# Refining an antibody against a SirA family protein

The surface covered by this antibody Fv lay across a helix, the N-terminal strand and neighbouring loops of its target, a SirA family protein from Pseudomonadota. It offered arginines, acidic side chains, leucines and exposed backbone.

Target sequence: MAEYTLDARRLLCPLPVIRVQTRVAELMPGDTLRVHCTDPGALLDIPAWCRVHGHRVLESHQDAGEVSLVILIQTNEATTR

Starting antibody: VH: QVQLVESGGGLVQPGGSLRLSCAASGLTFRRSGMNWVRQAPGKGLEWVSVIYPNGRTNYADSVKGRFTISRHNSKNTLYLEMNSLRPEDTAVYYCARGSLNLQDGMDVWGQGTTVTVSS VL: DIQLTQSPSSLSASVGDRVTITCQASQDIYLELNWYQQKPGKAPKLLIYDADRLATGVPSRFSASGSGTDFTFTISSLQPEDIATYYCQHYDSSGGTVVTFGGGTKVEIK

In silico complex, binder last:
Amino acid sequence: MAEYTLDARRLLCPLPVIRVQTRVAELMPGDTLRVHCTDPGALLDIPAWCRVHGHRVLESHQDAGEVSLVILIQTNEATTR
Amino acid sequence: QVQLVESGGGLVQPGGSLRLSCAASGLTFRRSGMNWVRQAPGKGLEWVSVIYPNGRTNYADSVKGRFTISRHNSKNTLYLEMNSLRPEDTAVYYCARGSLNLQDGMDVWGQGTTVTVSS
Amino acid sequence: DIQLTQSPSSLSASVGDRVTITCQASQDIYLELNWYQQKPGKAPKLLIYDADRLATGVPSRFSASGSGTDFTFTISSLQPEDIATYYCQHYDSSGGTVVTFGGGTKVEIK
């Protein structure tokens, strides 16, 4: 199990969730991804995306104009080999 | 000490095959995006291929179908199998770690191994 | 595919000069741009990631800025050890995973 960080600050919706989608497709089930955002729409978009794709939001926090979420990756993406 | 060391370069005829290796030490190999980047003599850098922690791969259009990237996590070794080689594949081949926390920034590079494709 | 155009292709400057290099993307790439230094006979070294963030251990005379299509890399006071070719580099975080380098800018001392 590995822990990763994704900095999506300074990006407006839908870019934070698109960056999350791309990174999650490169990682393994059991890995966690901590995402840092400034667009509050990420609190809606990222959990919704996770719910549809079978990933779990472990934490979410909003403070002083910043948002962070921790995603547990639970589904395996097909390899491109 | 974080190191990548390429090997397996050499002289090969057009249409030939070659397998490059990249040995990694002092880094968490299996948790990184691992890349091959090449540089033809006197030219700029050209990205070739990447393999991610979950085994997902991608290739530059110029090598797609001819080159195969792979890795052996327990040996901390990255490979590039090159088939149907052409003179334009002549280059120094570097392996590079893409740090997933640095927006895939390649923060560790090997010294390179030279591949020459000519008659 | 994203095209990166670096300007100038080469330059000469004196020690202590401010050096500015530009990289122009063929379409909006947001902040998805890194900068590398390659000294003669050496492998490249990451200097800047995500448009303007300095990599660990990189001297503070190096900086960068930009977003969208226009990016700038600056050496505030050129040093002899900064003789190198500098490359901008893009990666596509929207799903393509295509990596592109600019053509490079060779920096020499007068």
């Amino acid at each position: 199990m590995a822990e990763y960080t994704l900095d999506a600050r300074r990006l407006l919706c839908p870019l934070p969730v698109i960056r999350v989608q791309t990174r999650v497709a490169e990682l393994m089930p059991g890995d966690t991804l901590r995402v840092h955002c400034t667009d509050p729409g990420a609190l809606l978009d990222i959990p919704a995306w996770c719910r549809v794709h079978g990933h779990r939001v472990l934490e979410s926090h909003q403070d002083a104009g910043e948002v962070s979420l921790v995603i547990l990756i639970q589904t395996n993406e097909a390899t491109t080999r | 000490q974080v190191q990548l060391v390429e090997s397996g370069g050499g002289l090969v005829q057009p249409g030939g095959s070659l397998r490059l290796s990249c040995a990694a030490s002092g880094l968490t190999f299996r948790r990184s995006g691992m890349n091959w980047v090449r540089q033809a003599p006197g030219k700029g850098l050209e990205w070739v291929s990447v393999i991610y922690p979950n085994g997902r791969t991608n290739y530059a259009d110029s090598v797609k179908g001819r080159f195969t990237i792979s890795r052996h996590n327990s040996k901390n070794t990255l490979y590039l199998e090159m088939n149907s080689l052409r003179p334009e594949d002549t280059a120094v081949y570097y392996c590079a770690r893409g740090s997933l926390n640095l927006q895939d920034g390649m923060d560790v590079w090997g010294q390179g191994t030279t591949v020459t494709v000519s008659s | 595919d994203i095209q990166l155009t670096q300007s100038p292709s080469s330059l000469s400057a004196s020690v202590g000069d401010r050096v500015t290099i530009t990289c122009q993307a063929s379409q909006d790439i947001y902040l998805e741009l890194n900068w590398y230094q390659q000294k003669p006979g050496k492998a490249p070294k990451l200097l800047i990631y995500d448009a303007d963030r300095l990599a660990t251990g990189v001297p503070s005379r190096f900086s960068a800025s930009g977003s969208g299509t226009d990016f700038t890399f600056t050496i505030s006071s050129l040093q002899p050890e900064d003789i190198a070719t500098y490359y901008c580099q893009h990666y596509d975080s929207s799903g393509g995973t295509v990596v592109t380098f600019g053509g490079g800018t060779k920096v020499e001392i007068k």

All structures and binding outcomes here were computed, and none was measured. Numbering runs sequentially along each chain, with antibody residues marked VH or VL. Each candidate was made from the parent, the best design up to that point.

## 1. VH N101D and VL S93F

Together, VH N101D and VL S93F were a predicted gain for binding. VL F93 kept the serine's backbone hydrogen bond to target T22 and added packing against target L6, R19, T22 and R23. VH D101 bonded to the target T5 backbone, as the asparagine had. An aromatic ring can lie along arginine side chains, which may have helped, although neither replacement was tested alone. Both were carried forward.

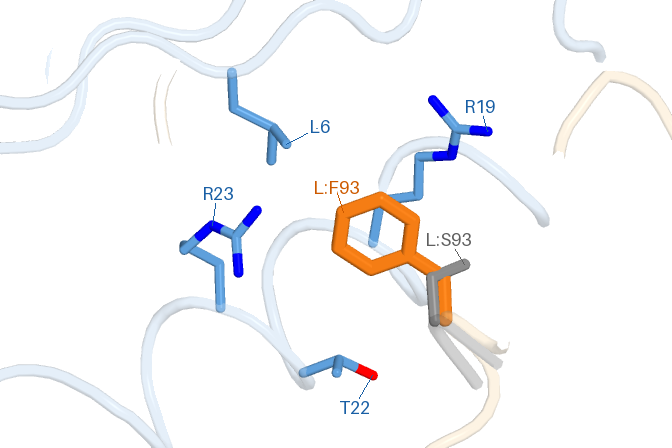
VL S93F beside target L6, R19, T22 and R23, with the old side chain gray, the new one orange and target residues blue. Each close-up shows one of several predicted models, with close polar atoms joined by dashes; the text follows the consensus of the predictions, so the two can differ.

## 2. VH N54R and VL Y30M

VH N54R and VL Y30M were tried, and modelled binding dropped sharply. VH N54 had fitted against target E26, L27 and M28. Arginine reached target N76 and E77 but gave up the L27 contact and the backbone hydrogen bond with E26. VL M30 still touched target L15, so the long arginine was a plausible culprit. The parent stayed.

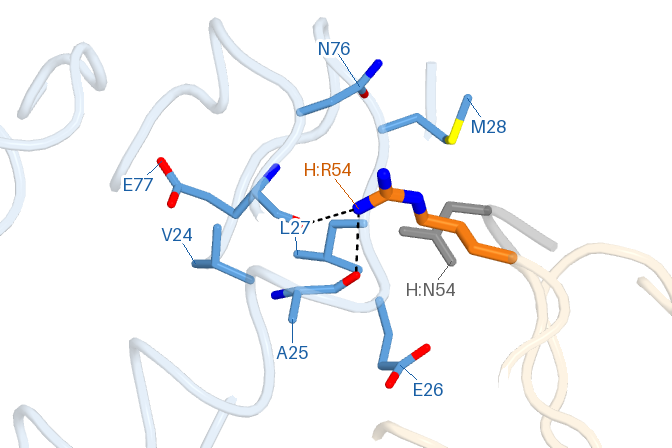
VH N54R with target A25 to M28, N76 and E77.

## 3. VH R31G and VH Q103D

With VH R31G and Q103D present, the antibody's hold was predicted to loosen greatly. VH R31 had hydrogen-bonded to target E3 and Y4, and VH Q103 to the backbone of target D7. The candidate could not be placed reliably, so its contacts were unknown. Glycine may have removed support along the strand, while aspartate may have repelled target D7. Neither was kept.

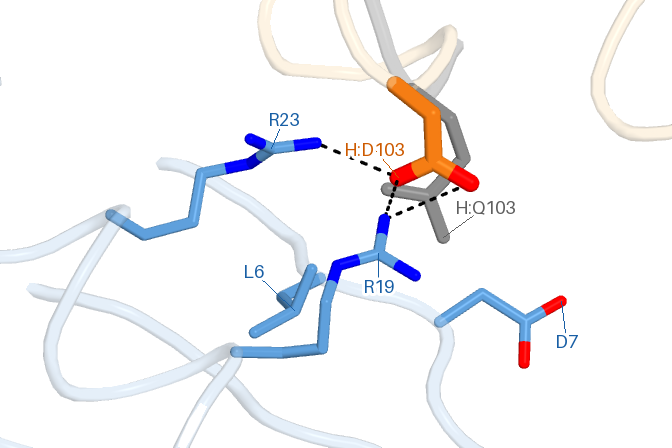
VH Q103D with target L6, D7, R19 and R23.

## 4. VL F93S and VL S94G

VL F93S with S94G was expected to weaken the complex. The restored serine hydrogen-bonded to target R19 but lost the ring's broad packing, while VL position 94 only grazed the target before and after. This suggested that a polar bond did not repay the loss of buried surface. The parent was retained.

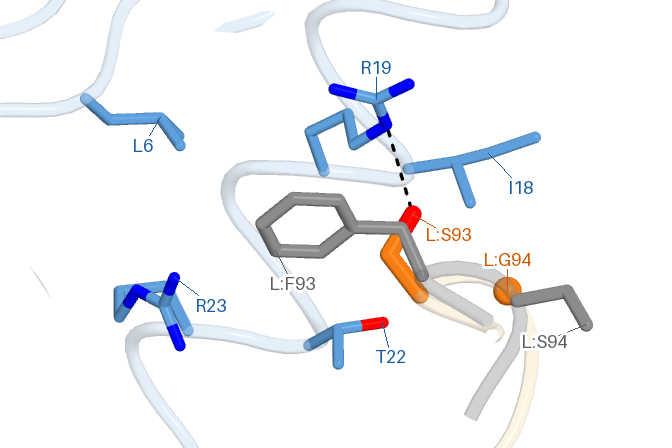
VL F93S and S94G with target L6, I18, R19, T22 and R23.

## 5. VH N58H and VL Y30H

Compared with the parent, VH N58H with VL Y30H produced tighter predicted binding. VL H30 rested on target L15 as the tyrosine had, and VH position 58 made no lasting contact in either form. The contacts did not explain the gain. This candidate became the parent.

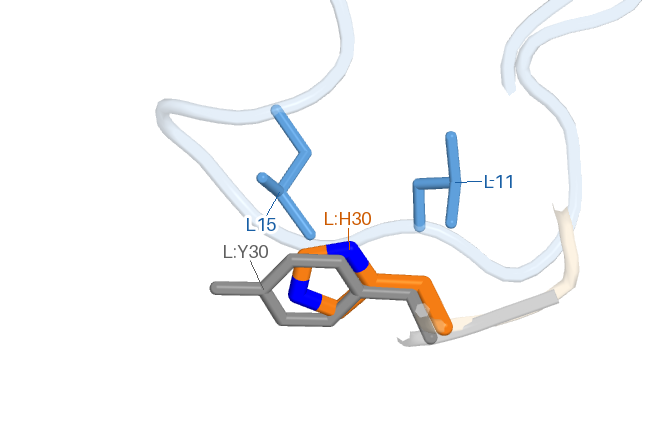
VL Y30H with target L11 and L15.

## 6. VH Y52K, VL F93Y and VL G95Y

The antibody was altered by VH Y52K, VL F93Y and VL G95Y, and its computed grip loosened greatly. VH K52 added a salt bridge to target E26, but nearby VH N54 lost its backbone bonds to target E26 and L27. Packing at VL position 93 shrank to target R19, and VL Y95 merely brushed target T22. The new charge pair apparently could not offset the disturbed fit. All three were discarded.

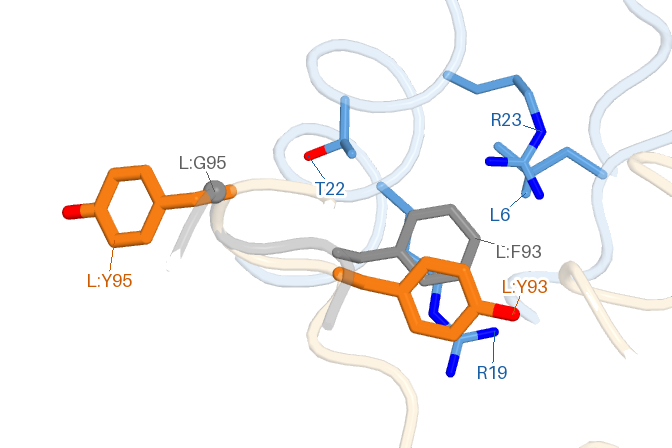
VL F93Y and G95Y with target L6, R19, T22 and R23.

## 7. VH Y52M, VL F93I and VL G95Q

VH Y52M, VL F93I and VL G95Q amounted to a predicted loss for binding. VH M52 still lay against target E26, and VL Q95 found no steady partner. VL I93 packed only against target R19, which lost its salt bridge to VL E32. Despite new hydrogen bonds elsewhere, the branched side chain seemed a poor substitute for a flat ring. The parent stood.

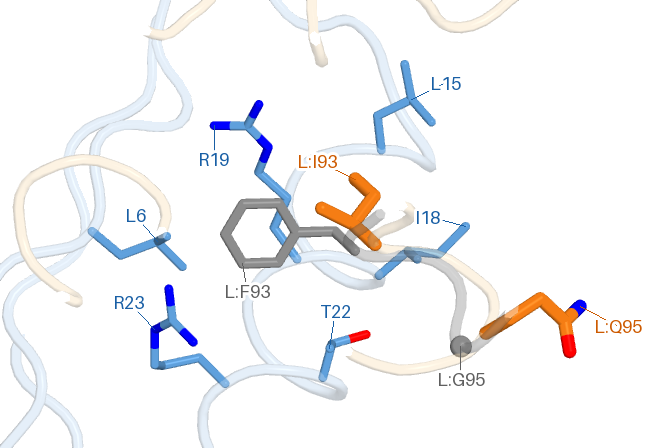
VL F93I and G95Q with target L6, R19, T22 and R23.

## 8. VH S32D, VH R56K and VL E32D

When VH S32D, VH R56K and VL E32D were tried, modelled binding rose. The shorter VL D32 preserved the salt bridge to target R19, although VL D50 lost its own. VH D32 had no steady contact, and VH K56 skimmed target A25 and E26 like its predecessor. Extra negative charge might suit this arginine-rich surface, but no new contact explained the gain. All three entered the parent.

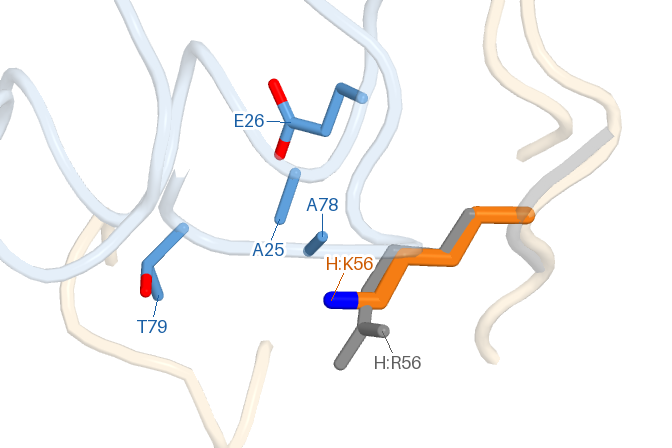
VH R56K with target A25, E26, A78 and T79.

## 9. VL L31I and VL S94L

With VL L31I and S94L in place, the predicted hold stayed about the same. VL I31 kept the leucine's contact with target L11 but not R10. VL position 94 remained at the fringe, grazing target I18 instead of T22, so its added bulk probably buried little. The parent was unchanged.

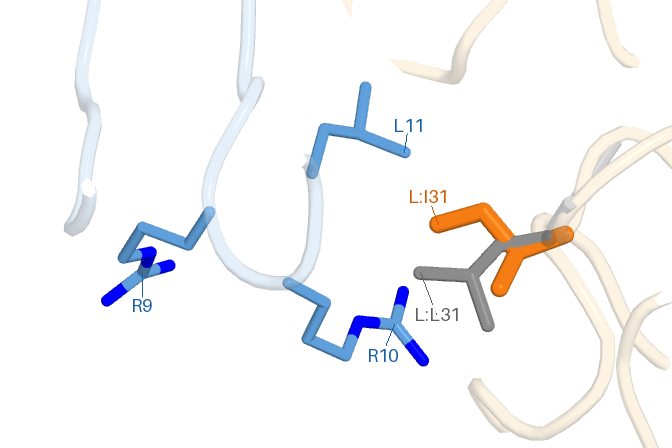
VL L31I with target R9, R10 and L11.

## 10. VH D101Q, VL D32E and VL G95I

VH D101Q, VL D32E and VL G95I were expected to weaken the complex. VH Q101 lost the hydrogen bond to the target T5 backbone, and VH R31 lost its bond to target E3. VL E32 still paired with target R19, while VL I95 made no stable contact. Poorer bonding along the strand was a likely cause, perhaps because glutamine was too long. None was adopted.

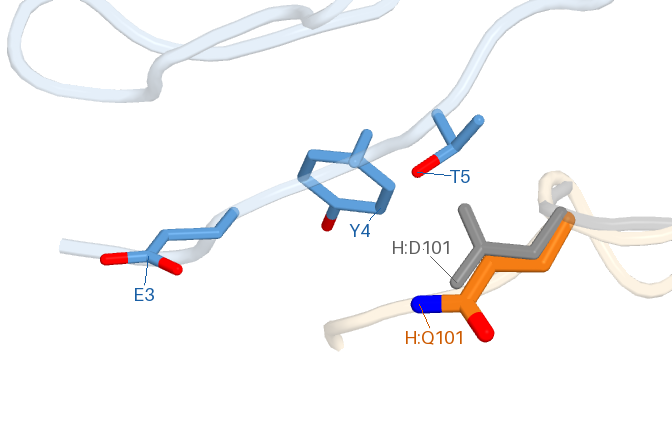
VH D101Q with target E3, Y4 and T5.

## 11. VH L100R, VH D104N and VL F93I

Relative to the parent, VH L100R, VH D104N and VL F93I produced far looser predicted binding. All three original residues had met target R23, VH D104 through a salt bridge and the others through packing. No dependable arrangement emerged for the candidate. Removing an acid while adding a positive charge beside that arginine plausibly turned attraction into repulsion. The parent remained.

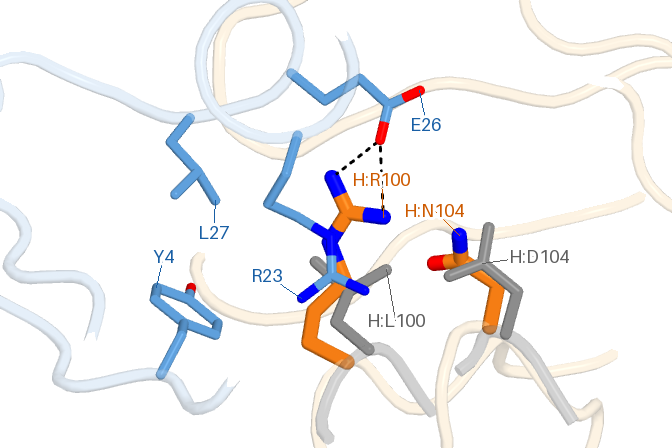
VH L100R and D104N with target Y4, R23, E26 and L27.

## 12. VH F29I, VH G105A and VL L31I

The antibody received VH F29I, VH G105A and VL L31I, and its computed grip tightened. Neither VH position steadily touched the target before or after, and VL I31 lay against target R10 and L11 as leucine had. The contacts left the gain unexplained, though a change in loop shape or stiffness was possible. All three were carried forward.

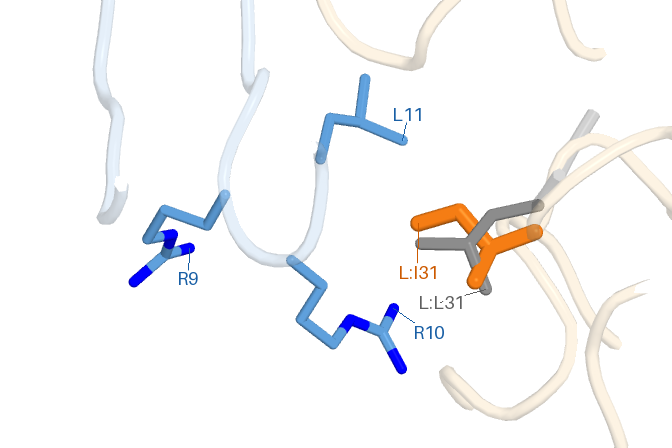
VL L31I beside target R9, R10 and L11.

## 13. VH P53V, VL I31L and VL D52A

VH P53V, VL I31L and VL D52A were a large predicted loss for binding. VL A52 could not keep the salt bridge to target R10. VH V53 still touched target L27, but its neighbour VH N54 lost its packing and hydrogen bond there, hinting that proline had positioned the loop. Contacts at VL position 31 were unchanged. Either disruption could have mattered, and the parent stayed.

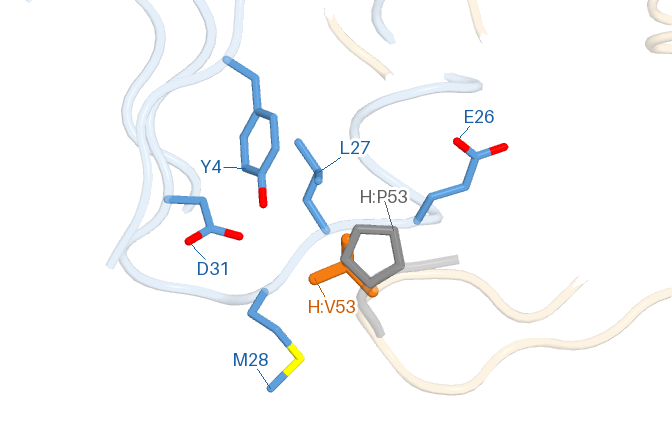
VH P53V with target Y4, E26, L27 and M28.

## 14. VH D101V and VH Q103I

VH D101V and Q103I were tried, and modelled binding fell steeply. The hydrogen bonds to the backbone of target T5 and D7 disappeared. Isoleucine packed against target D7 and R19, while valine scarcely reached T5. Nonpolar side chains cannot satisfy exposed backbone groups, which probably made the exchange costly. Both were rejected.

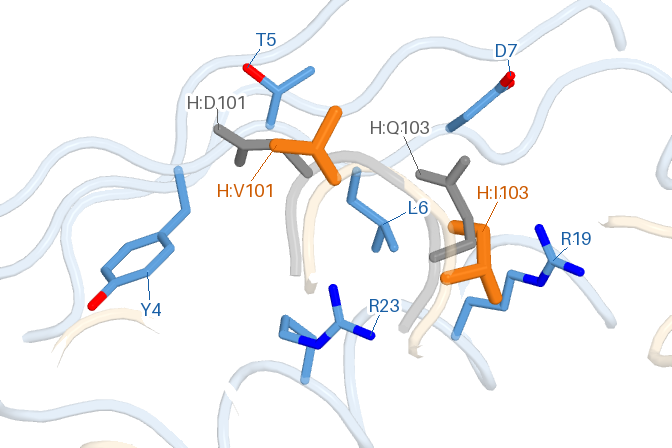
VH Q103I and D101V with target Y4 to D7, R19 and R23.

## 15. VH L100M and VL D50F

With VH L100M and VL D50F present, the hold was predicted to remain much the same. Methionine kept the leucine's contacts with target Y4 and R23 and extended to E26 and L27. VL F50 replaced a like-charge approach to target D7 with packing, but VL R53 lost its salt bridge to that aspartate. Gains and losses may have cancelled, and the parent was kept.

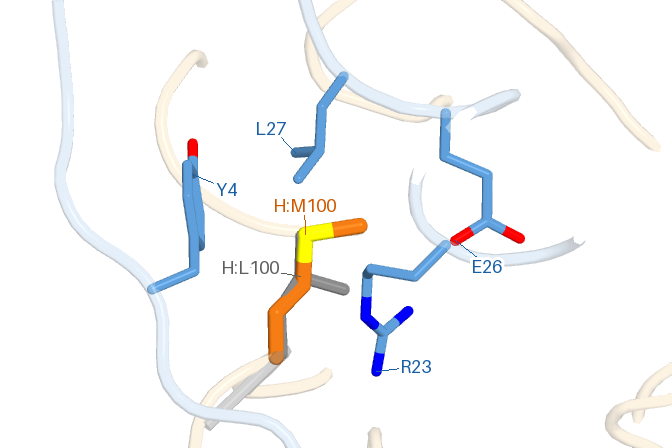
VH L100M with target Y4, R23, E26 and L27.

## The resulting design

Candidate 12 was the best overall, with far stronger predicted binding than the starting antibody and a confidently modelled interface. It carried VH F29I, S32D, R56K, N58H, N101D and G105A, along with VL Y30H, L31I, E32D and S93F.

Final antibody: VH: QVQLVESGGGLVQPGGSLRLSCAASGLTIRRDGMNWVRQAPGKGLEWVSVIYPNGKTHYADSVKGRFTISRHNSKNTLYLEMNSLRPEDTAVYYCARGSLDLQDAMDVWGQGTTVTVSS VL: DIQLTQSPSSLSASVGDRVTITCQASQDIHIDLNWYQQKPGKAPKLLIYDADRLATGVPSRFSASGSGTDFTFTISSLQPEDIATYYCQHYDFSGGTVVTFGGGTKVEIK

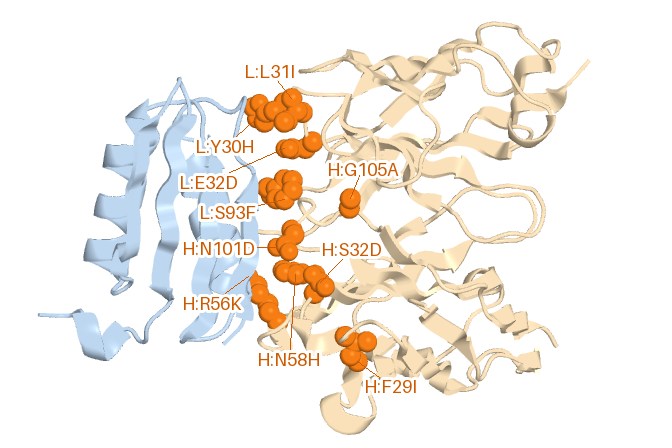
The whole final complex, with the target pale blue, the antibody pale orange and side chains that differ from the start as orange spheres.

## What this target wanted from a binder

Replacements always came in groups, so preferences at single positions remained inferences. Along the target's strand, the predictions favored polar partners for the backbone: VH R31 for target E3, a short VH D101 for target T5, and VH Q103 for target D7. At the end of the helix, they favored VH P53 and a compact VH N54 against target E26 to M28.

Around the target's arginines, the preferred designs combined acids with nonpolar packing. VL D52, VL D32 and VH D104 paired with target R10, R19 and R23 respectively. Phenylalanine at VL 93 covered target R19, while leucine or methionine at VH 100 lay against target Y4 and R23.

The predictions argued against nonpolar side chains at VH 101 and 103, long positive ones at VH 52, 54 and 100, removal of the paired acids, and replacement of VL F93. A new contact was generally a poor trade when an existing backbone hydrogen bond was lost with it.